Client: The target is LPS 3-alpha-galactosyltransferase from Rhodobacterales.

Target sequence: MQELVSMVSHPVKIAFVTDRGYLRPTLVAMWSLLEHLSRPAEVHFWGDDLSEADWQAVSRVAAIRPDCRLITKALGAAELGAFSWESTYITAAAMGRLFLPRHVAGRILYVDGDTIIRGDVAPLFDLDLGGALIGAVRDDPTAKQMVKRGRGRKLRPAAVERVDGIAAYTDPARYFNSGVLLLDCDRIRATPGLLDQLEDVSAASAFAMGDQDHLNAIFANRTHLLNPAWNASWARAGLQRDLSRALGAEADELAPLPDTIIHFHGPRKPWLAPRRDLWNKTARATLSYRRQLRRYLRAFPDLAPPAKG

Starting minibinder: MEIEVSVNVNRKRGRILVVLRDDDGFLIYLVPDTPENRRDVEFIVEEARLMAEEEGLEFRVRRRDRDR

Consultant: Every structure and binding outcome here is predicted by computation, not measured.

Client: Does F26I with L50F improve the binder's hold on the target?

Consultant: No, predicted binding is far worse. In the starting design, our reference, binder Phe26 rests against target Arg276 and binder Leu50 against target Arg291. The mutant has no reliable bound position, so contacts cannot tell us which substitution is responsible.

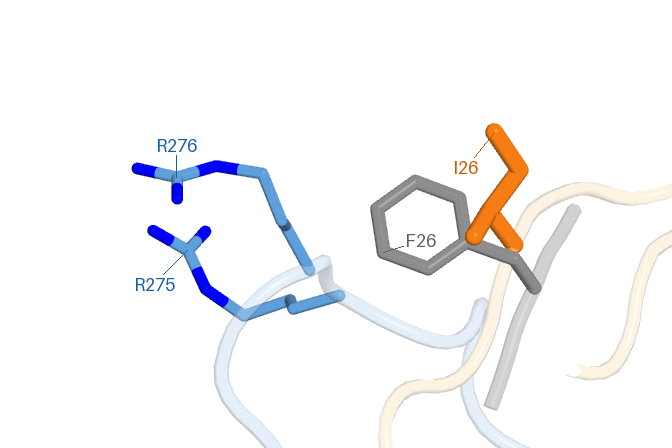
F26I laid onto the earlier design's pose, with the old side chain gray, the new one orange, and target Arg275 and Arg276 blue. The close-ups each come from a single predicted structure, whose polar contacts are dashed; a bond that most other predictions lack is treated as absent in the text.

Client: Is binding preserved, improved or reduced following F26P with E36R?

Consultant: Improved, as modelled, making this the reference. Binder Pro26 gives up target Arg276 and grazes Pro274. Binder Arg36 brushes target Gly238, Leu239 and Asp242, where glutamate had no lasting contact. Binder Gly25, Leu27 and Met51 also gain contacts with target Arg290. Proline may reshape the loop, and arginine may suit the nearby aspartate, but their effects cannot be separated.

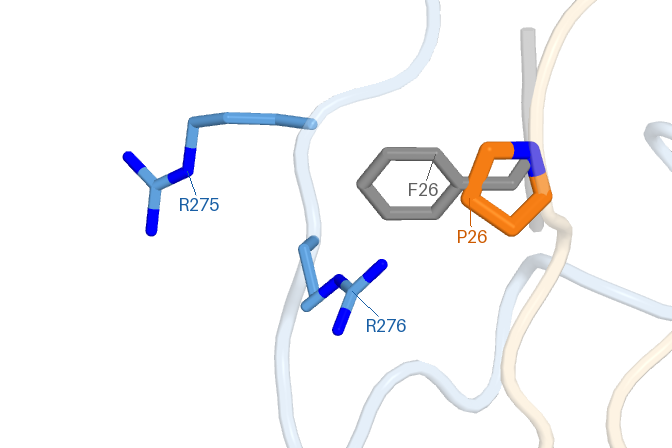
F26P with target Arg275 and Arg276.

Client: Which binds more tightly, the Y29Q and L50A mutant or the reference?

Consultant: The mutant is predicted to, and becomes the reference. Binder Gln29 lies against target Ala283 as tyrosine did, while binder Ala50 largely withdraws from target Arg291. Binder Leu27 gains packing with target Pro274, and binder Glu47 with target Ser288. The smaller side chains may let their neighbours settle closer.

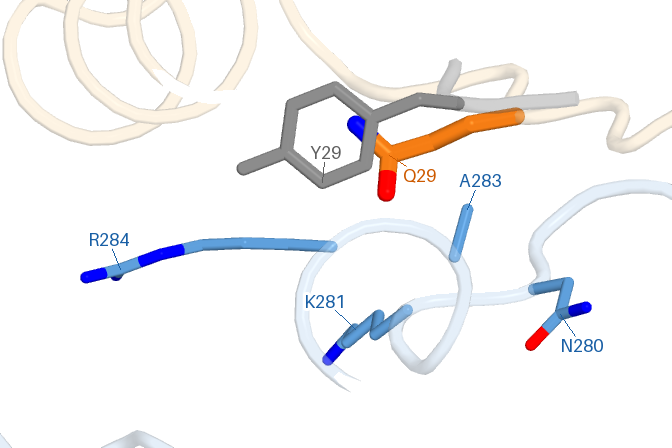
Y29Q with target Asn280, Lys281, Ala283 and Arg284.

Client: What does L30K with E47D do to affinity?

Consultant: It sharply reduces predicted affinity, leaving no dependable complex. In the reference, binder Leu30 touches target Trp279, while Glu47 on the binder's helix forms salt bridges with target Arg118 and Arg291 and a hydrogen bond with Ser288. Aspartate may be too short for that network, though the lysine could also hurt.

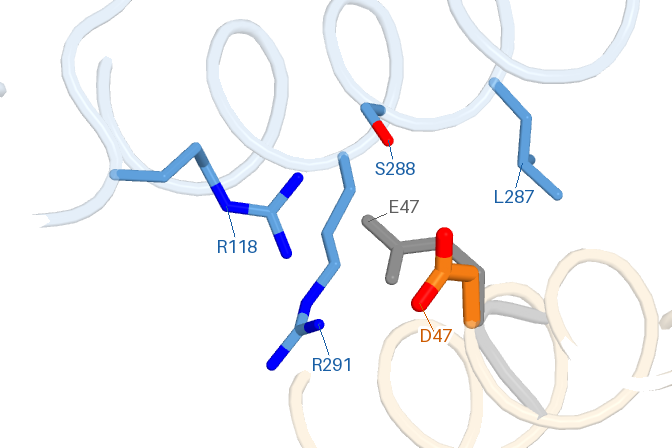
E47D laid onto the earlier pose, with target Arg118, Leu287, Ser288 and Arg291.

Client: What is the expected affinity change for L30Y with E55W?

Consultant: A large decrease. Binder Tyr30 loses leucine's contact with target Trp279. Binder Trp55 lies against target Arg294 and Arg298 but cannot make glutamate's salt bridges to them, and binder Asp24 loses its bridge to target Arg290. Lost charge pairing is a plausible cause.

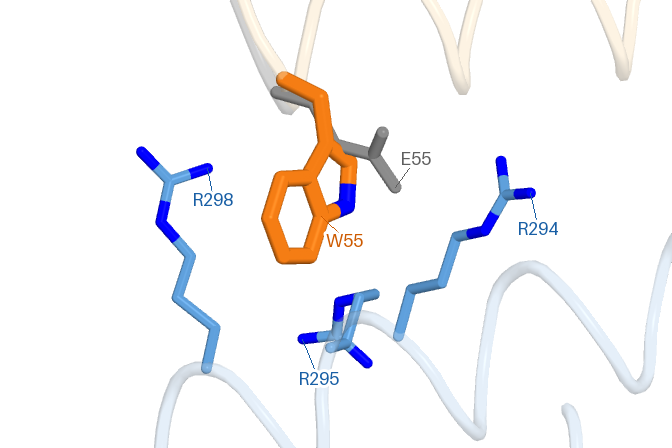
E55W with target Arg294, Arg295 and Arg298.

Client: Briefly, how does G25Y with A48W change binding?

Consultant: It severely erodes predicted binding, and no clear pose emerges. In the reference, binder Gly25 makes a backbone hydrogen bond to target Arg290, and binder Ala48 just reaches target Leu287. Bulky rings may distort the glycine's loop or crowd the helix.

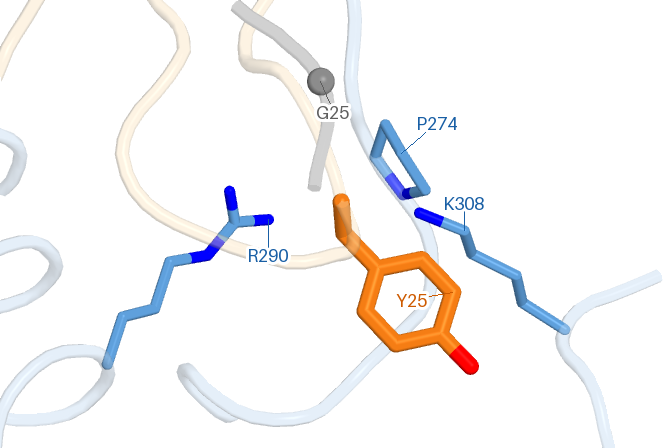
G25Y with target Pro274, Arg290 and Lys308.

Client: Does E47M with E55W improve binding?

Consultant: No, modelled binding is much worse, and the binder's placement is uncertain. The pair removes the acids that bridge to target Arg118, Arg291, Arg294 and Arg298. Hydrophobic bulk is probably a poor replacement on so positive a surface.

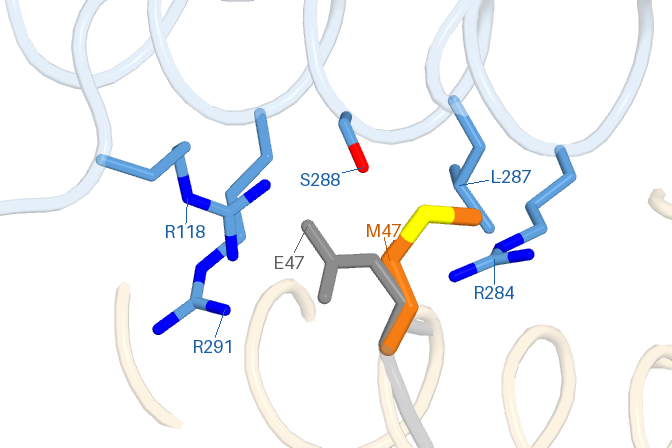
E47M laid onto the earlier pose, with target Arg118, Ser288 and Arg291.

Client: Is binding preserved, improved or reduced by D24P with E47R?

Consultant: Greatly reduced, in the prediction, with no trustworthy pose. Proline cannot make binder Asp24's salt bridges to target Arg290 and Arg294, and binder Arg47 would face target Arg118 and Arg291. Lost attraction and added repulsion may both contribute.

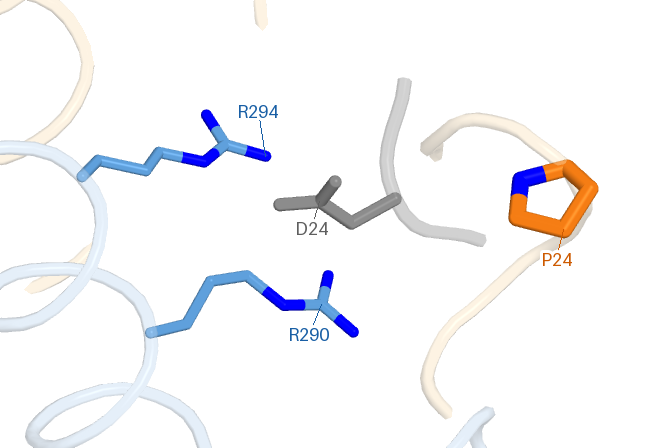
D24P laid onto the earlier pose, with target Arg290 and Arg294.

Client: Compare the L27W and A50E mutant with the reference: which binds more tightly?

Consultant: The reference, by a wide predicted margin. Its Leu27, on a strand, nestles among target Pro274, Thr286, Leu287 and Arg290, while its Ala50 only skims target Arg291. Tryptophan may overfill the leucine's niche, but the mutant gives no reliable structure to confirm that.

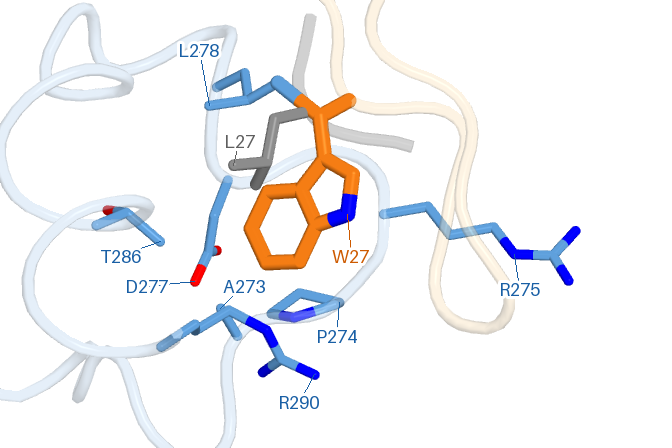
L27W with target Pro274, Leu278, Thr286 and Arg290.

Client: What does E47D with E55L do to affinity?

Consultant: It lowers computed affinity steeply. Binder Asp47 pairs with target Arg284 instead of Arg118 and Arg291, and loses the hydrogen bond to Ser288. Binder Leu55 touches target Arg294 and Arg298, with a backbone hydrogen bond to the latter, but the salt bridges are gone. Reach may matter as well as charge at binder position 47, although neither substitution is isolated.

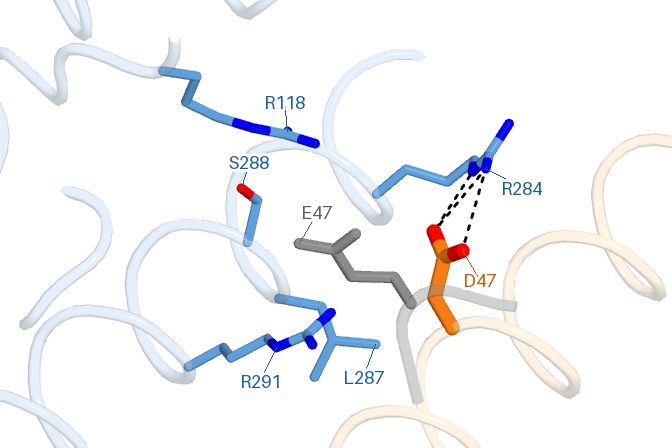
E47D with target Arg118, Arg284, Ser288 and Arg291.

Client: What affinity change is expected for L20V with L30Y?

Consultant: An increase, and this becomes the reference. Binder Val20 keeps leucine's contact with target Leu287, while binder Tyr30 rests on target Leu278 in place of Trp279. The gain comes despite binder Asp24 losing its bridge to target Arg290 and binder Ile44 leaving target Leu287. Since L30Y fares badly alongside E55W, either that tryptophan is the problem or tyrosine's value depends on its context.

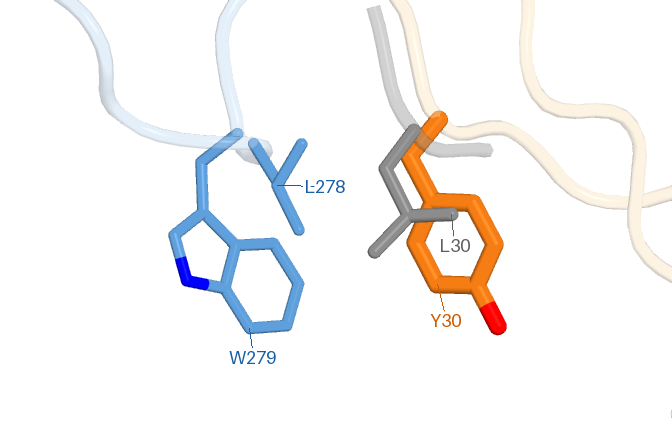
L30Y with target Leu278 and Trp279.

Client: How does D23M with E54D change binding?

Consultant: It leaves predicted binding about as is, so the reference stays. Binder Met23 leans on target Arg294 more than aspartate did. Binder Asp54 keeps glutamate's bridge to target Arg291 and packing on Arg295, adding a backbone hydrogen bond to Arg298. Binder Asp22 and Glu55 lose their bridges to target Arg294, so gains and losses may cancel.

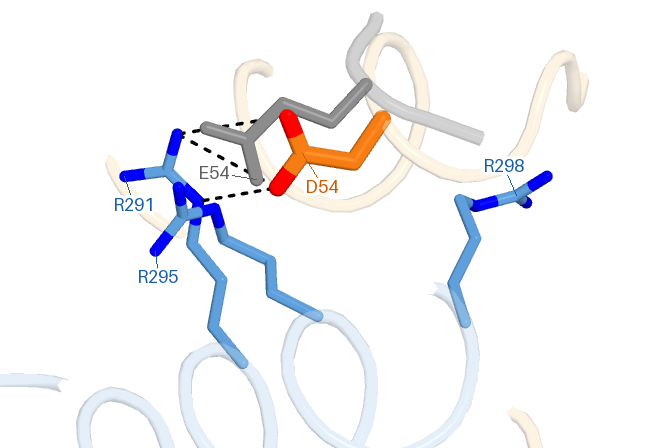
E54D with target Arg291, Arg295 and Arg298.

Client: Does E54D with D67N improve binding?

Consultant: No, it is predicted to be roughly neutral, and neither is kept. Binder Asp54 again holds target Arg291 and Arg295, while binder position 67, in a loop, has no stable target contact either way. The shorter acid seems adequate at position 54.

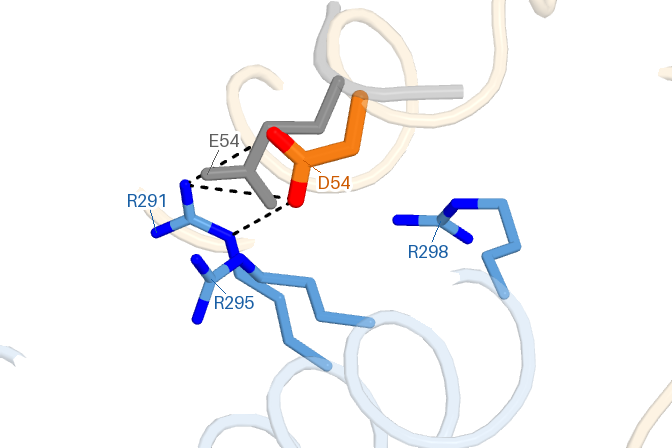
E54D beside target Arg291, Arg295 and Arg298.

Client: Is binding preserved, improved or reduced following D40L with E54D?

Consultant: Reduced, as modelled. Binder Leu40 still touches target Arg284 but loses aspartate's salt bridge to it. Binder Asp54 retains glutamate's contacts, though binder Glu47 stops packing against target Arg291. Because E54D is tolerated in the other pairs, D40L is the likelier cause.

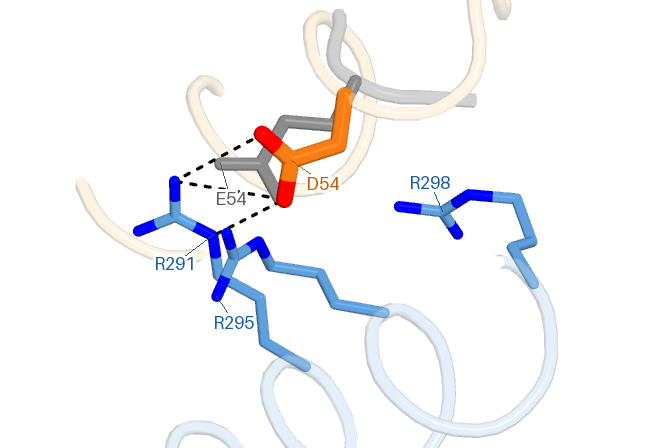
E54D shown with target Arg291, Arg295 and Arg298.

Client: Which binds more tightly, the reference or the E54A and E55S mutant?

Consultant: The reference is predicted to bind far more tightly, and the mutant finds no convincing pose. Alanine and serine cannot replace the bridges from binder Glu54 to target Arg291 or from binder Glu55 to target Arg294 and Arg298. This end of the binder's helix probably needs negative charge.

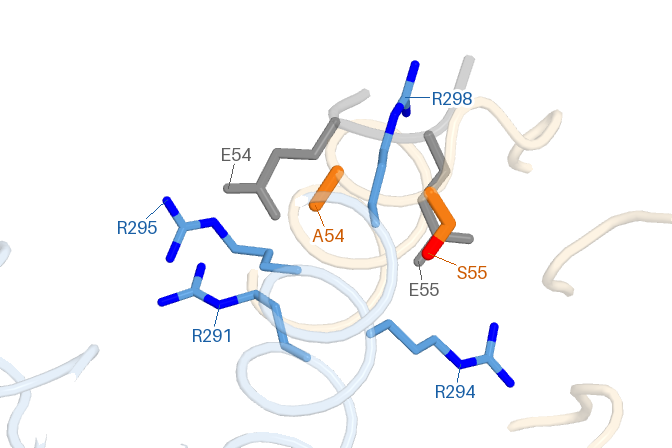
E54A and E55S with target Arg291, Arg294, Arg295 and Arg298.

Client: What does L27E with Y30P do to affinity?

Consultant: It greatly reduces expected affinity. Binder Glu27 gains a salt bridge to target Arg290 but loses leucine's packing on Thr286, Leu287 and Arg290. Binder Pro30 leaves target Leu278 and only grazes Asn280, and binder Gly25, Ile28 and Gln29 lose contacts too. The acid may be too polar for that niche, and proline may disrupt the strand.

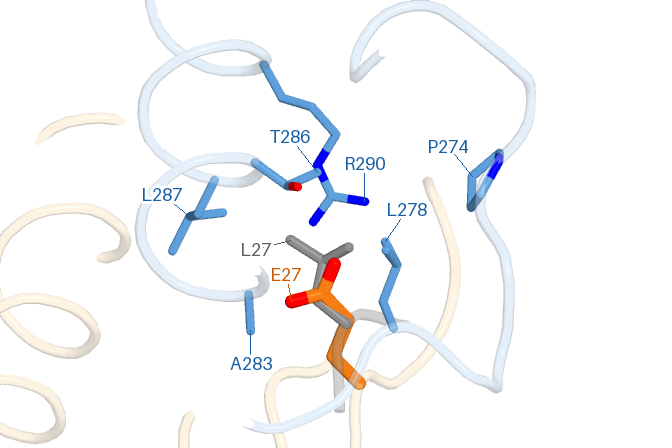
L27E with target Thr286, Leu287 and Arg290.

Client: Which design comes out best overall?

Consultant: The one carrying L20V, F26P, Y29Q, L30Y, E36R and L50A. It is predicted to bind far better than the start, with a confidently modelled interface.

Final sequence: MEIEVSVNVNRKRGRILVVVRDDDGPLIQYVPDTPRNRRDVEFIVEEARAMAEEEGLEFRVRRRDRDR

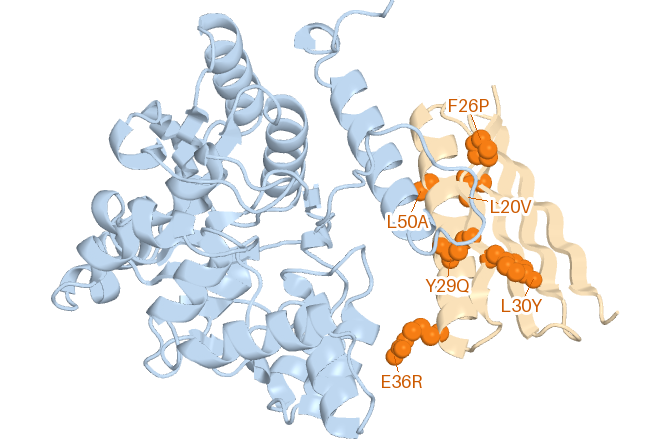
The whole final complex, with the target pale blue, the binder pale orange and side chains that differ from the start as orange spheres.

Client: What does this target want from a binder?

Consultant: The predictions favor acids facing its arginines. Binder Glu47 spans target Arg118, Ser288 and Arg291, binder Asp40 pairs with target Arg284, and binder Glu55 with target Arg294 and Arg298. Binder Asp22 and Asp24 engage target Arg290 and Arg294, and either acid serves at binder position 54. The charges reverse at binder Arg36, which pairs with target Asp242 in the final model.

They also favor moderately sized hydrophobic side chains around target Leu287, supplied by binder Val20, Leu27 and Met51. Nearby, binder Ile28 and Tyr30 cover target Leu278, binder Gln29 hydrogen-bonds to the target backbone at Ala283 and Arg284, and the binder's Gly25–Pro26 loop sits by target Arg290.

They disfavor removing the acid at binder position 40 or 55, shortening, neutralizing or reversing Glu47, putting bulky rings at 25, 27 or 48, and introducing charge at 27 or 30 or proline at 30. Since the substitutions come in pairs, each single-position preference remains an inference.